A nanobody against a Vibrio ribosome hibernation-promoting factor

The target is a ribosome hibernation-promoting factor of the HPF/YfiA family from Vibrio; the chain used here may be one domain of the full protein. Proteins of this family bind ribosomes and help keep them idle when growth slows.

Target sequence: MKVSITGKNIDITSAIRTHIESKFKKLEKWQVDIISCQAVFSEEPNKQKKFEAVIKVPKGQLVASSMHEDLYAAVNDVEHKLERQLNKLRHKPAARRAEKFEVEETE

The binder is a nanobody, a single antibody domain that usually meets its target through three loops, CDR1, CDR2 and CDR3, carried on a framework.

Starting design: QVQLAETGGGLVQPGGARTLSCAASESISRFNTLGWYRQAPGKPRELVAEITPGGTTWYGDSLKGRFTISRDNAANTVNLQMNNLAPEDTALYYCNALLFSGSGPYDYWGQGTQVTVSS

Modelled complex:
Amino acid sequence: MKVSITGKNIDITSAIRTHIESKFKKLEKWQVDIISCQAVFSEEPNKQKKFEAVIKVPKGQLVASSMHEDLYAAVNDVEHKLERQLNKLRHKPAARRAEKFEVEETE
Amino acid sequence: QVQLAETGGGLVQPGGARTLSCAASESISRFNTLGWYRQAPGKPRELVAEITPGGTTWYGDSLKGRFTISRDNAANTVNLQMNNLAPEDTALYYCNALLFSGSGPYDYWGQGTQVTVSS
């Protein structure tokens, strides 16, 4: 899956880009038309990295974020949060807008 | 509030070319992505092109290399060069800007400019 990735004070290496694209490819199996996917890494205090993603779909957007010292862990957590939202979307598409979370910050 | 204004639409003959421009009320360098989307009547909105501040670009799969997105920081615009236009390119074209900030992502859209390719 193509992901538009930017870094705020973090270099996006080919390794992390490949990891993001590989993890986000799993989102394609939910049979939801994904219009675009955009993500950003940013450096935060205390050696934390923030990874945020927006997935645009026909009836709105899905948003998730996570903070970890490990960039790869942040990506994995965001991917899991987006999977949960995609699962809800597939089960209740007509009510998606009213139940949509802007950012899922569990755990 | 960020405002986006598209210009450059209109009627064009098949095989023709057109440049769309999107002017922003704030500096385009502050956004994480800028892009063009389009929606034909009765169809879902689709990605045409995206560009990052670093100049990395992405294009929709159906465009066959006919379209080019660019930034003009001096004019504070995001431009879409469209070549070899065909009737299937007839659509309302929207400018989009995405900003990730501390209070959440902000997704801004223009009102759109119509491009009509008539035979």

Residues are numbered sequentially along each chain. The site is largely a face of β-strands on the target. Ser4, Thr6, Ser36 and Gln38 give it polar character, Ala39, Val40, Ala53, Val54 and Val63 offer greasy patches, and Lys2, Lys8, Glu52 and Lys56 supply charge. Every structure and every outcome below is a model's prediction; no assay has tested any of them. Each variant is compared with the incumbent, the best design so far, which at first is the starting design.

1. The first edit is D107R, in CDR3. In terms of predicted binding, it is a large step backward from the incumbent. Asp107 of the binder forms a salt bridge with the target's Lys56. With arginine in its place, the model no longer settles on a reliable placement, so no new contacts can be read. A likely reason is charge: arginine and Lys56 are both positive, and an attraction is lost. The starting design remains the incumbent.

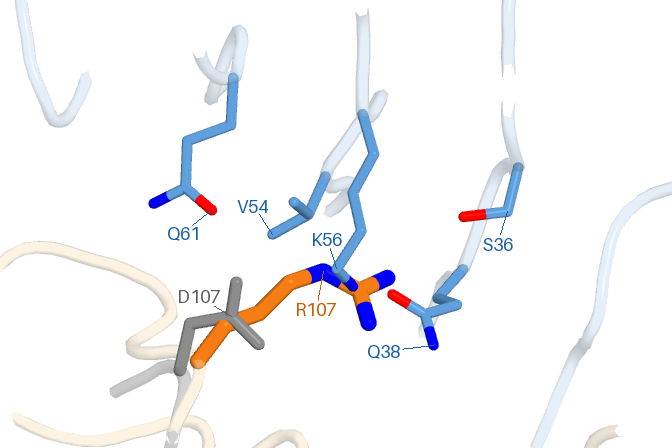
Edit D107R laid onto the earlier design's pose, with the old side chain gray, the new one orange, and target residues including Gln38, Val54 and Lys56 blue. In every panel, a dashed line is a polar contact in that particular model; a bond that most other predictions lack is treated as absent in the text.

2. The next edit is N96Y, also in CDR3. After it, the binder is expected to show a large loss in affinity relative to the incumbent. Asn96 only grazes the target's Lys56, so little contact is at stake in the original residue. The tyrosine variant has no dependable modelled pose. Perhaps the much larger side chain is hard to fit here, though the contacts cannot confirm it. The starting design stays in place.

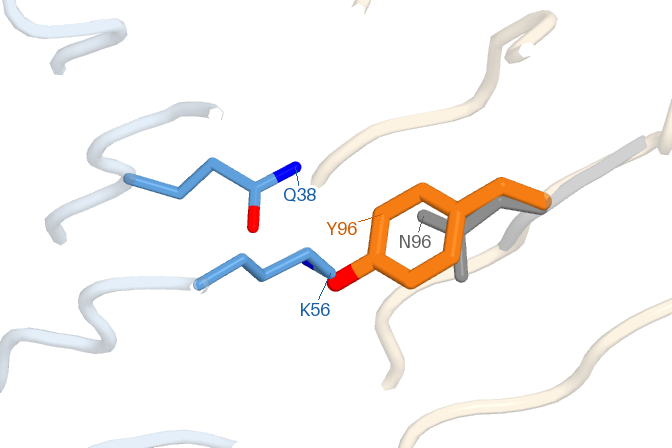
Edit N96Y laid onto the earlier design's pose, with the target's Gln38 and Lys56.

3. Here the edit is W58Q, in CDR2. Variant W58Q: predicted affinity gain. Trp58 of the binder lies against the target's Lys2 and Ser4. Gln58 keeps the contact with Lys2, gives up the one with Ser4, and uses its side chain to hydrogen-bond to the backbone of the target's Val3. A smaller side chain may simply suit this spot better than the bulky tryptophan. W58Q is carried forward and becomes the incumbent.

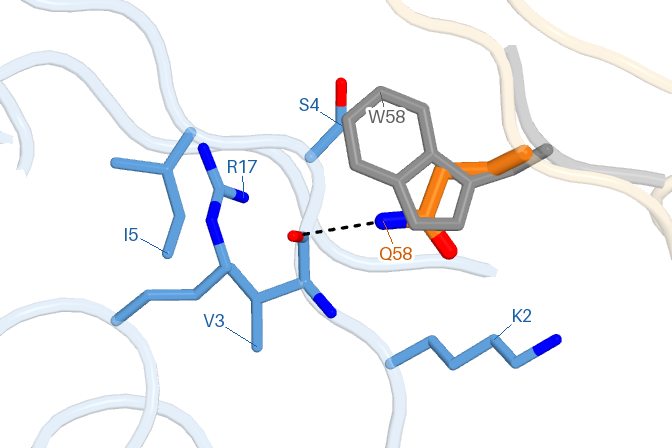
Edit W58Q, shown with target residues including Lys2, Val3 and Ser4.

4. Three CDR3 edits come together: L98S/F100L/D107S. Entry L98S/F100L/D107S has a predicted effect that is strongly unfavorable for binding. In the incumbent, Leu98 touches the target's Gln38 and Val54, Phe100 covers a run of residues from Gln38 to Val40 and from Glu52 to Val54, and Asp107 pairs with Lys56. The variant yields no trustworthy pose. It trims greasy surface and removes a charge at the same time, which may be why it fails, but the share of each edit cannot be told. The incumbent keeps W58Q alone.

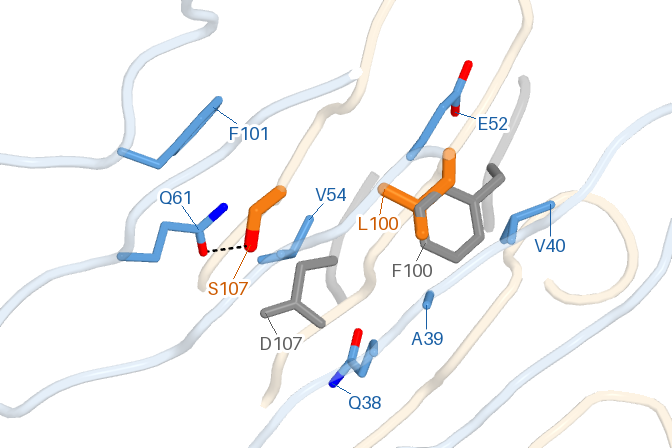
Edits F100L and D107S, shown with target residues including Gln38, Val40, Glu52 and Val54.

5. The edit is T33F, in CDR1. According to the prediction, it makes the binder better at holding the target. Thr33 touches only the target's Gln38. Phe33 reaches Ser4, Thr6, Gln38, Ala39 and Val40, while the binder's Phe100 gives up its contacts with Gln38 and Ala39. The likely benefit is that a large aromatic side chain covers more of this strand surface than a small threonine can. T33F joins W58Q in the new incumbent.

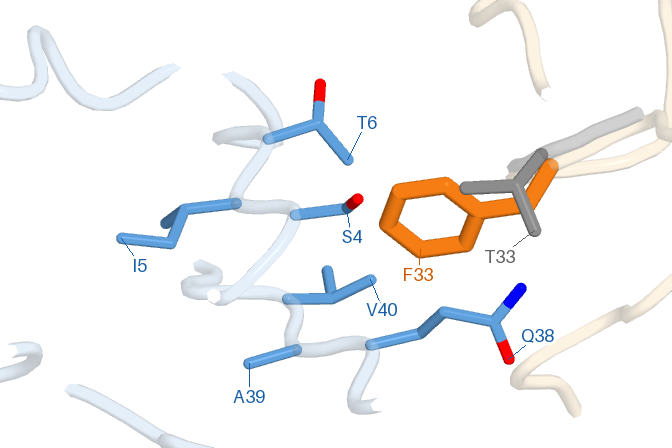
Edit T33F, shown with the target's Ser4, Ile5, Thr6, Gln38, Ala39 and Val40.

6. The edit is N32D, beside Phe33 in CDR1. It would seem from the model that this leaves affinity for the target much lower. Asn32 rests against the target's Val40; Asp32 does too, and adds a salt bridge with the target's Lys8. Asn96 of the binder also gains a hydrogen bond to Lys56. On the other side of the ledger, Phe33 loses Val40, Leu98 loses Val54, and the binder's Asp61 loses a salt bridge with Lys2. These scattered losses may matter, but the contacts do not explain so large a drop. The incumbent is unchanged.

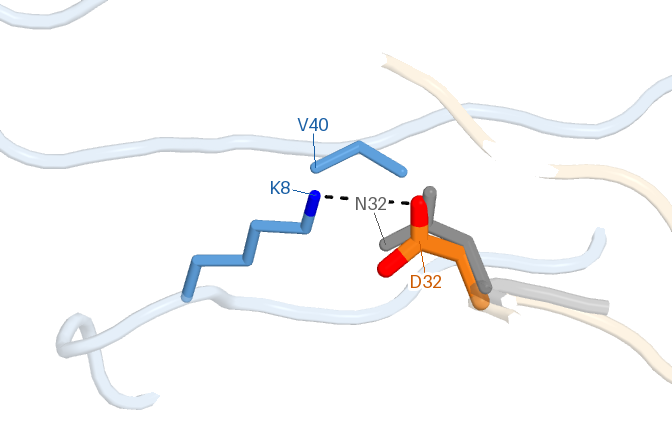
Edit N32D, shown with the target's Lys8 and Val40.

7. D107R is now tried on the incumbent carrying W58Q and T33F. In terms of predicted binding, it is a step backward from the incumbent. Asp107 again starts out paired with the target's Lys56. This time the variant does give a pose, but a different one: Arg107 forms a salt bridge with the target's Glu52 while lying near Lys50, which carries the same charge. The new attraction probably does not make up for the lost pairing and the nearby repulsion. The incumbent stands.

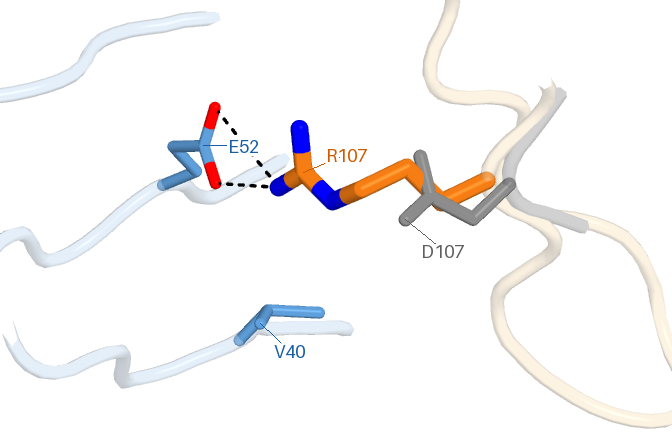
Edit D107R, with the old binder laid onto the new pose, and the target's Val40 and Glu52.

8. The edit is T56S, in CDR2. After it, the binder is expected to show rough parity in affinity with the incumbent. Neither Thr56 nor Ser56 holds any lasting contact with the target. The two side chains are small and polar, and at a position away from the interface the exchange would be expected to matter little. The edit is not carried forward.

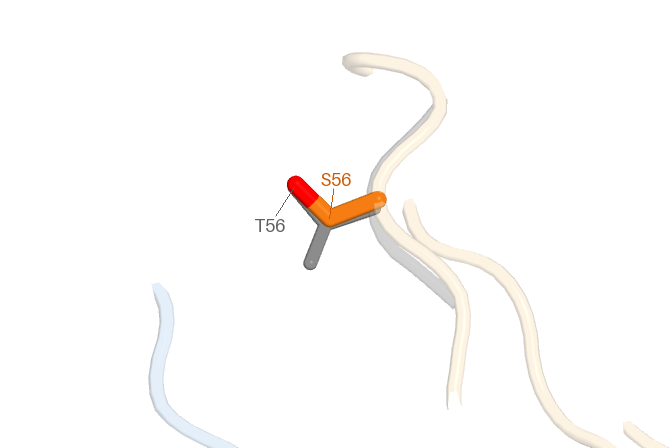
Edit T56S, with no target residue close enough to be drawn.

9. Three edits are combined: I28V and N32D in CDR1, and T56S in CDR2. Variant I28V/N32D/T56S: large predicted affinity loss. Positions 28 and 56 touch nothing steadily before or after. Asp32 keeps the contact with the target's Val40 and gains the salt bridge with Lys8, and the binder's Asn96 gains a hydrogen bond to Lys56, while Asp61 loses its salt bridge with Lys2. The result matches that of N32D alone, and T56S alone changes little, so N32D is the likelier source of the drop; the contacts still do not show why. The incumbent remains.

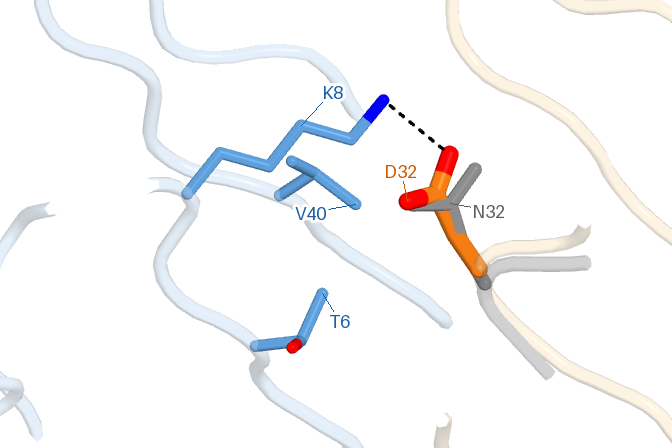
Edit N32D, shown with the target's Thr6, Lys8 and Val40.

10. The edits are N32H/F33L in CDR1 and P105A in CDR3. Entry N32H/F33L/P105A has a predicted effect that is strongly unfavorable for binding. In the incumbent, Asn32 meets the target's Val40, Phe33 spreads over Ser4, Thr6, Gln38, Ala39 and Val40, and Pro105 touches Val54 and Val63. The model finds no stable arrangement for the variant. Two of the edits shrink nonpolar side chains at the interface, a plausible weakness, but the three cannot be separated. The incumbent is kept.

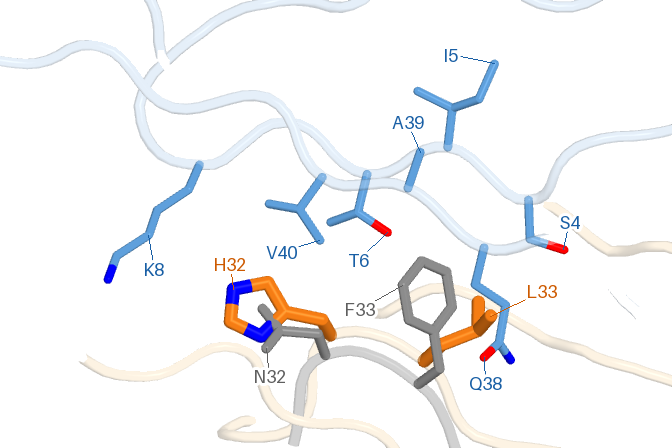
Edits F33L and N32H, shown with target residues including Ser4, Thr6, Lys8, Gln38 and Val40.

11. The edits are N32D in CDR1, P53S in CDR2 and S103G in CDR3. According to the prediction, N32D/P53S/S103G makes the binder better at holding the target. Asp32 forms its salt bridge with the target's Lys8 and still rests on Val40. Pro53 has no steady contact, whereas Ser53 hydrogen-bonds to the target's Thr6. Position 103 touches nothing before or after, and the binder's Glu50 now also lies against Gln38. Added polar pairing may help, yet N32D alone is predicted to do harm, so the gain belongs to the combination. All three edits enter the new incumbent.

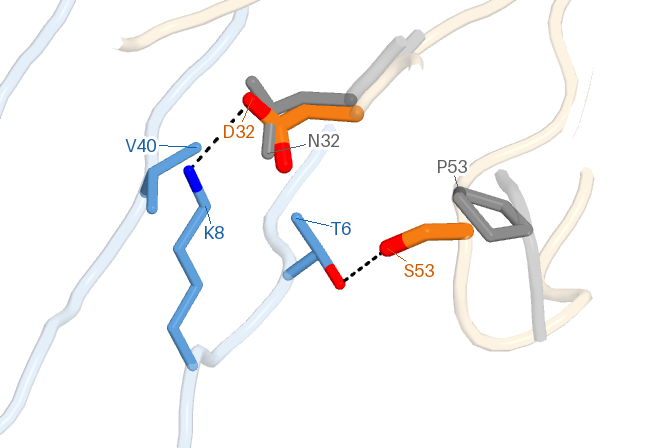
Edits N32D and P53S, shown with the target's Thr6, Lys8 and Val40.

12. The edits are S53D in CDR2 and F100W/P105R in CDR3. It would seem from the model that S53D/F100W/P105R leaves affinity for the target much lower. In the incumbent, Ser53 bonds to the target's Thr6, Phe100 covers Val40, Glu52, Ala53 and Val54 while its backbone hydrogen-bonds to Lys8, and Pro105 meets Val54 and Val63. None of this can be traced in the variant, whose placement is unreliable. A charged arginine is a poor match for two valines, which may contribute, but no single edit can be blamed. The incumbent holds.

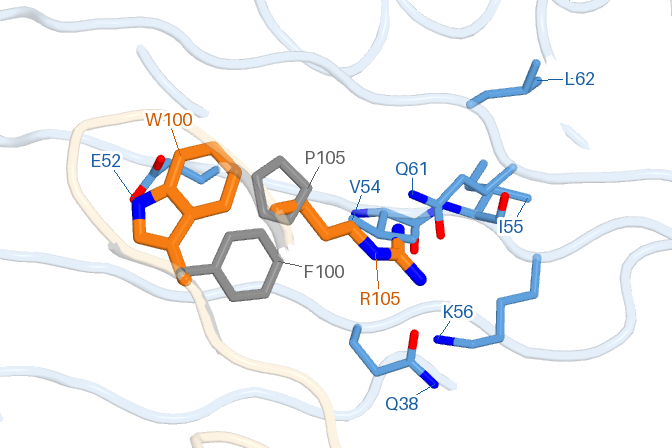
Edits F100W and P105R laid onto the earlier design's pose, with target residues including Glu52, Val54, Lys56 and Gln61.

13. The edit is F100L, in CDR3, on its own. In terms of predicted binding, it is a step backward from the incumbent. Leu100 still touches the target's Val40, Glu52, Ala53 and Val54, but the backbone hydrogen bond from position 100 to Lys8 disappears, and the binder's Pro105 loses Val54. Leucine is smaller than phenylalanine and lacks its aromatic ring, so it probably fills this part of the interface less well. Phe100 stays.

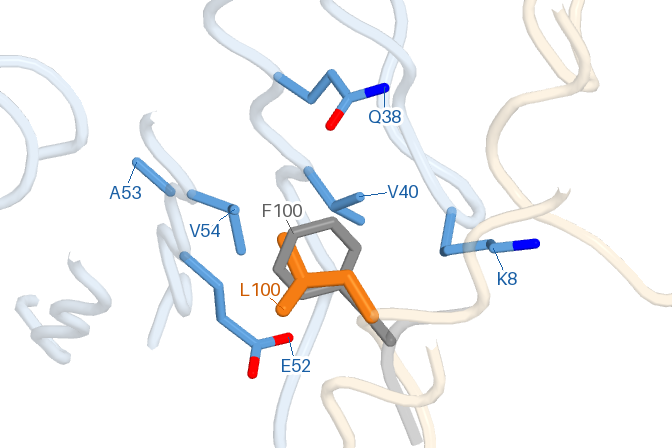
Edit F100L, shown with target residues including Lys8, Val40, Glu52 and Val54.

14. The edit is Q58L, in CDR2. After it, the binder is expected to show about the same affinity as the incumbent. In the current design, Gln58 lies against the target's Lys2 and hydrogen-bonds to Ser4. Leu58 cannot make that bond with its side chain, but it touches both Lys2 and Ser4. Nonpolar contact seems to stand in for the lost polar one. The incumbent keeps Gln58.

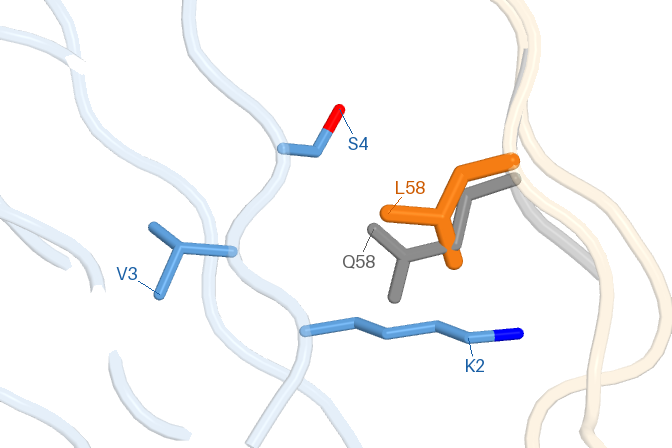
Edit Q58L, shown with the target's Lys2, Val3 and Ser4.

15. The edit is T52D, in CDR2. Variant T52D: predicted affinity parity, or close to it. Thr52 makes only glancing contact with the target's Ser4, Ile5 and Thr6; Asp52 settles against Thr6 alone. The added negative charge finds no charged partner here, which may be why it brings no clear benefit. The incumbent is unchanged.

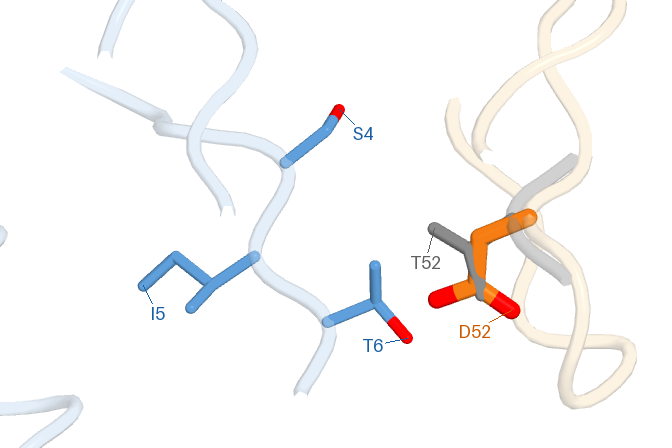
Edit T52D, shown with the target's Ser4, Ile5 and Thr6.

16. The edits are S53D in CDR2 and P105T/D107F in CDR3. Entry S53D/P105T/D107F has a predicted effect that is unfavorable for binding. Asp53 keeps the hydrogen bond to the target's Thr6. Thr105 holds on to Val63 but loses Val54. Phe107 gains contact with Val54, Gln61 and Val63 at the cost of the salt bridge with Lys56. The extra nonpolar contact probably does not repay the lost charge pairing, though the edits are not tested apart. The incumbent remains.

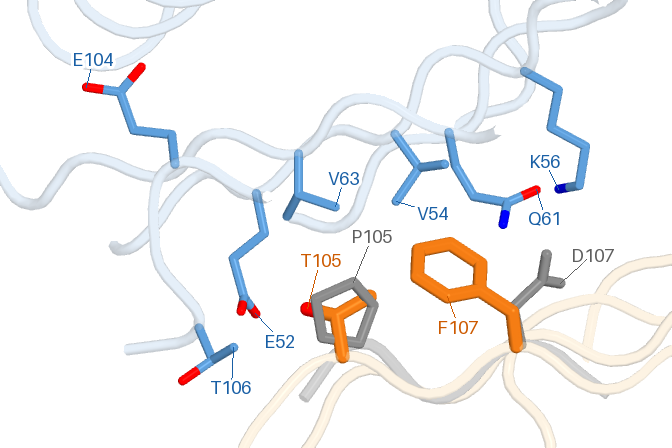
Edits D107F and P105T, shown with target residues including Val54, Lys56, Gln61 and Val63.

17. The edits are F33I in CDR1, Q58W in CDR2 and L98E in CDR3. According to the prediction, F33I/Q58W/L98E makes the binder much worse at holding the target. In the incumbent, Phe33 covers Ser4, Thr6, Gln38, Ala39 and Val40 of the target, Gln58 meets Lys2 and Ser4, and Leu98 touches Gln38 and Val54. The variant has no pose that can be trusted. Placing a charged glutamate where leucine met Val54 is one plausible fault, but the three edits cannot be told apart. The incumbent is kept.

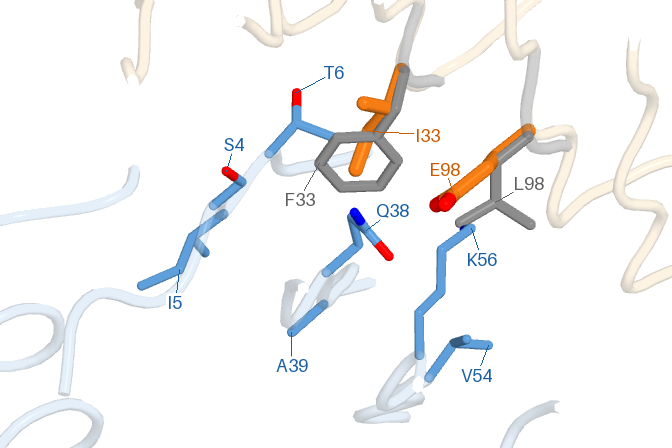
Edits F33I and L98E laid onto the earlier design's pose, with target residues including Ser4, Thr6, Gln38, Val54 and Lys56.

The best design overall is therefore the variant from paragraph 11, which differs from the starting design by N32D/T33F/P53S/W58Q/S103G. It is predicted to bind far better than the start, and its modelled interface is confident.

Final design: QVQLAETGGGLVQPGGARTLSCAASESISRFDFLGWYRQAPGKPRELVAEITSGGTTQYGDSLKGRFTISRDNAANTVNLQMNNLAPEDTALYYCNALLFSGGGPYDYWGQGTQVTVSS

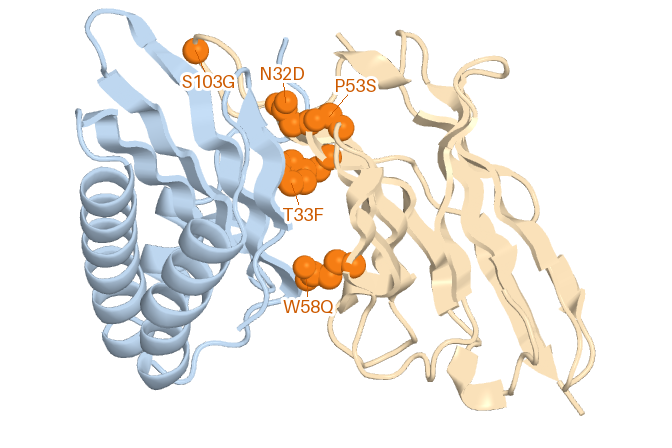
The whole final complex, with the target pale blue, the binder pale orange, and the side chains that differ from the starting design as orange spheres.

What does this target want from a binder? The predictions favor an acid at position 107, facing the target's Lys56. Arginine there is predicted to be worse on two different backgrounds, and the variants carrying serine or phenylalanine also fall, though in company with other edits. They favor phenylalanine at 33, spread across the strands around Gln38 and Val40, and at 100, over Val40 and Val54. Leucine at 100 is worse on its own; the replacements for Phe33 fail only in combinations.

Leu98 and Pro105 supply further nonpolar contact with Val54, and Pro105 also reaches Val63. Every variant that changes either one is predicted to lose, but always alongside other edits, so keeping them is prudent rather than proven. At 58, a mid-sized side chain is favored: glutamine improves on tryptophan, and leucine does about as well as glutamine.

Position 32 calls for caution. Aspartate can pair with the target's Lys8, yet it is predicted to help only together with P53S/S103G, and which partner matters is unknown. Ser53 adds a hydrogen bond to Thr6. Positions 52 and 56 tolerate the single changes tried. The predictions advise against a positive charge at 107 and against tyrosine at 96. The broader lesson is to match charge with opposite charge, cover the valines with nonpolar side chains, and remember that a new contact in a model does not guarantee a better predicted binder.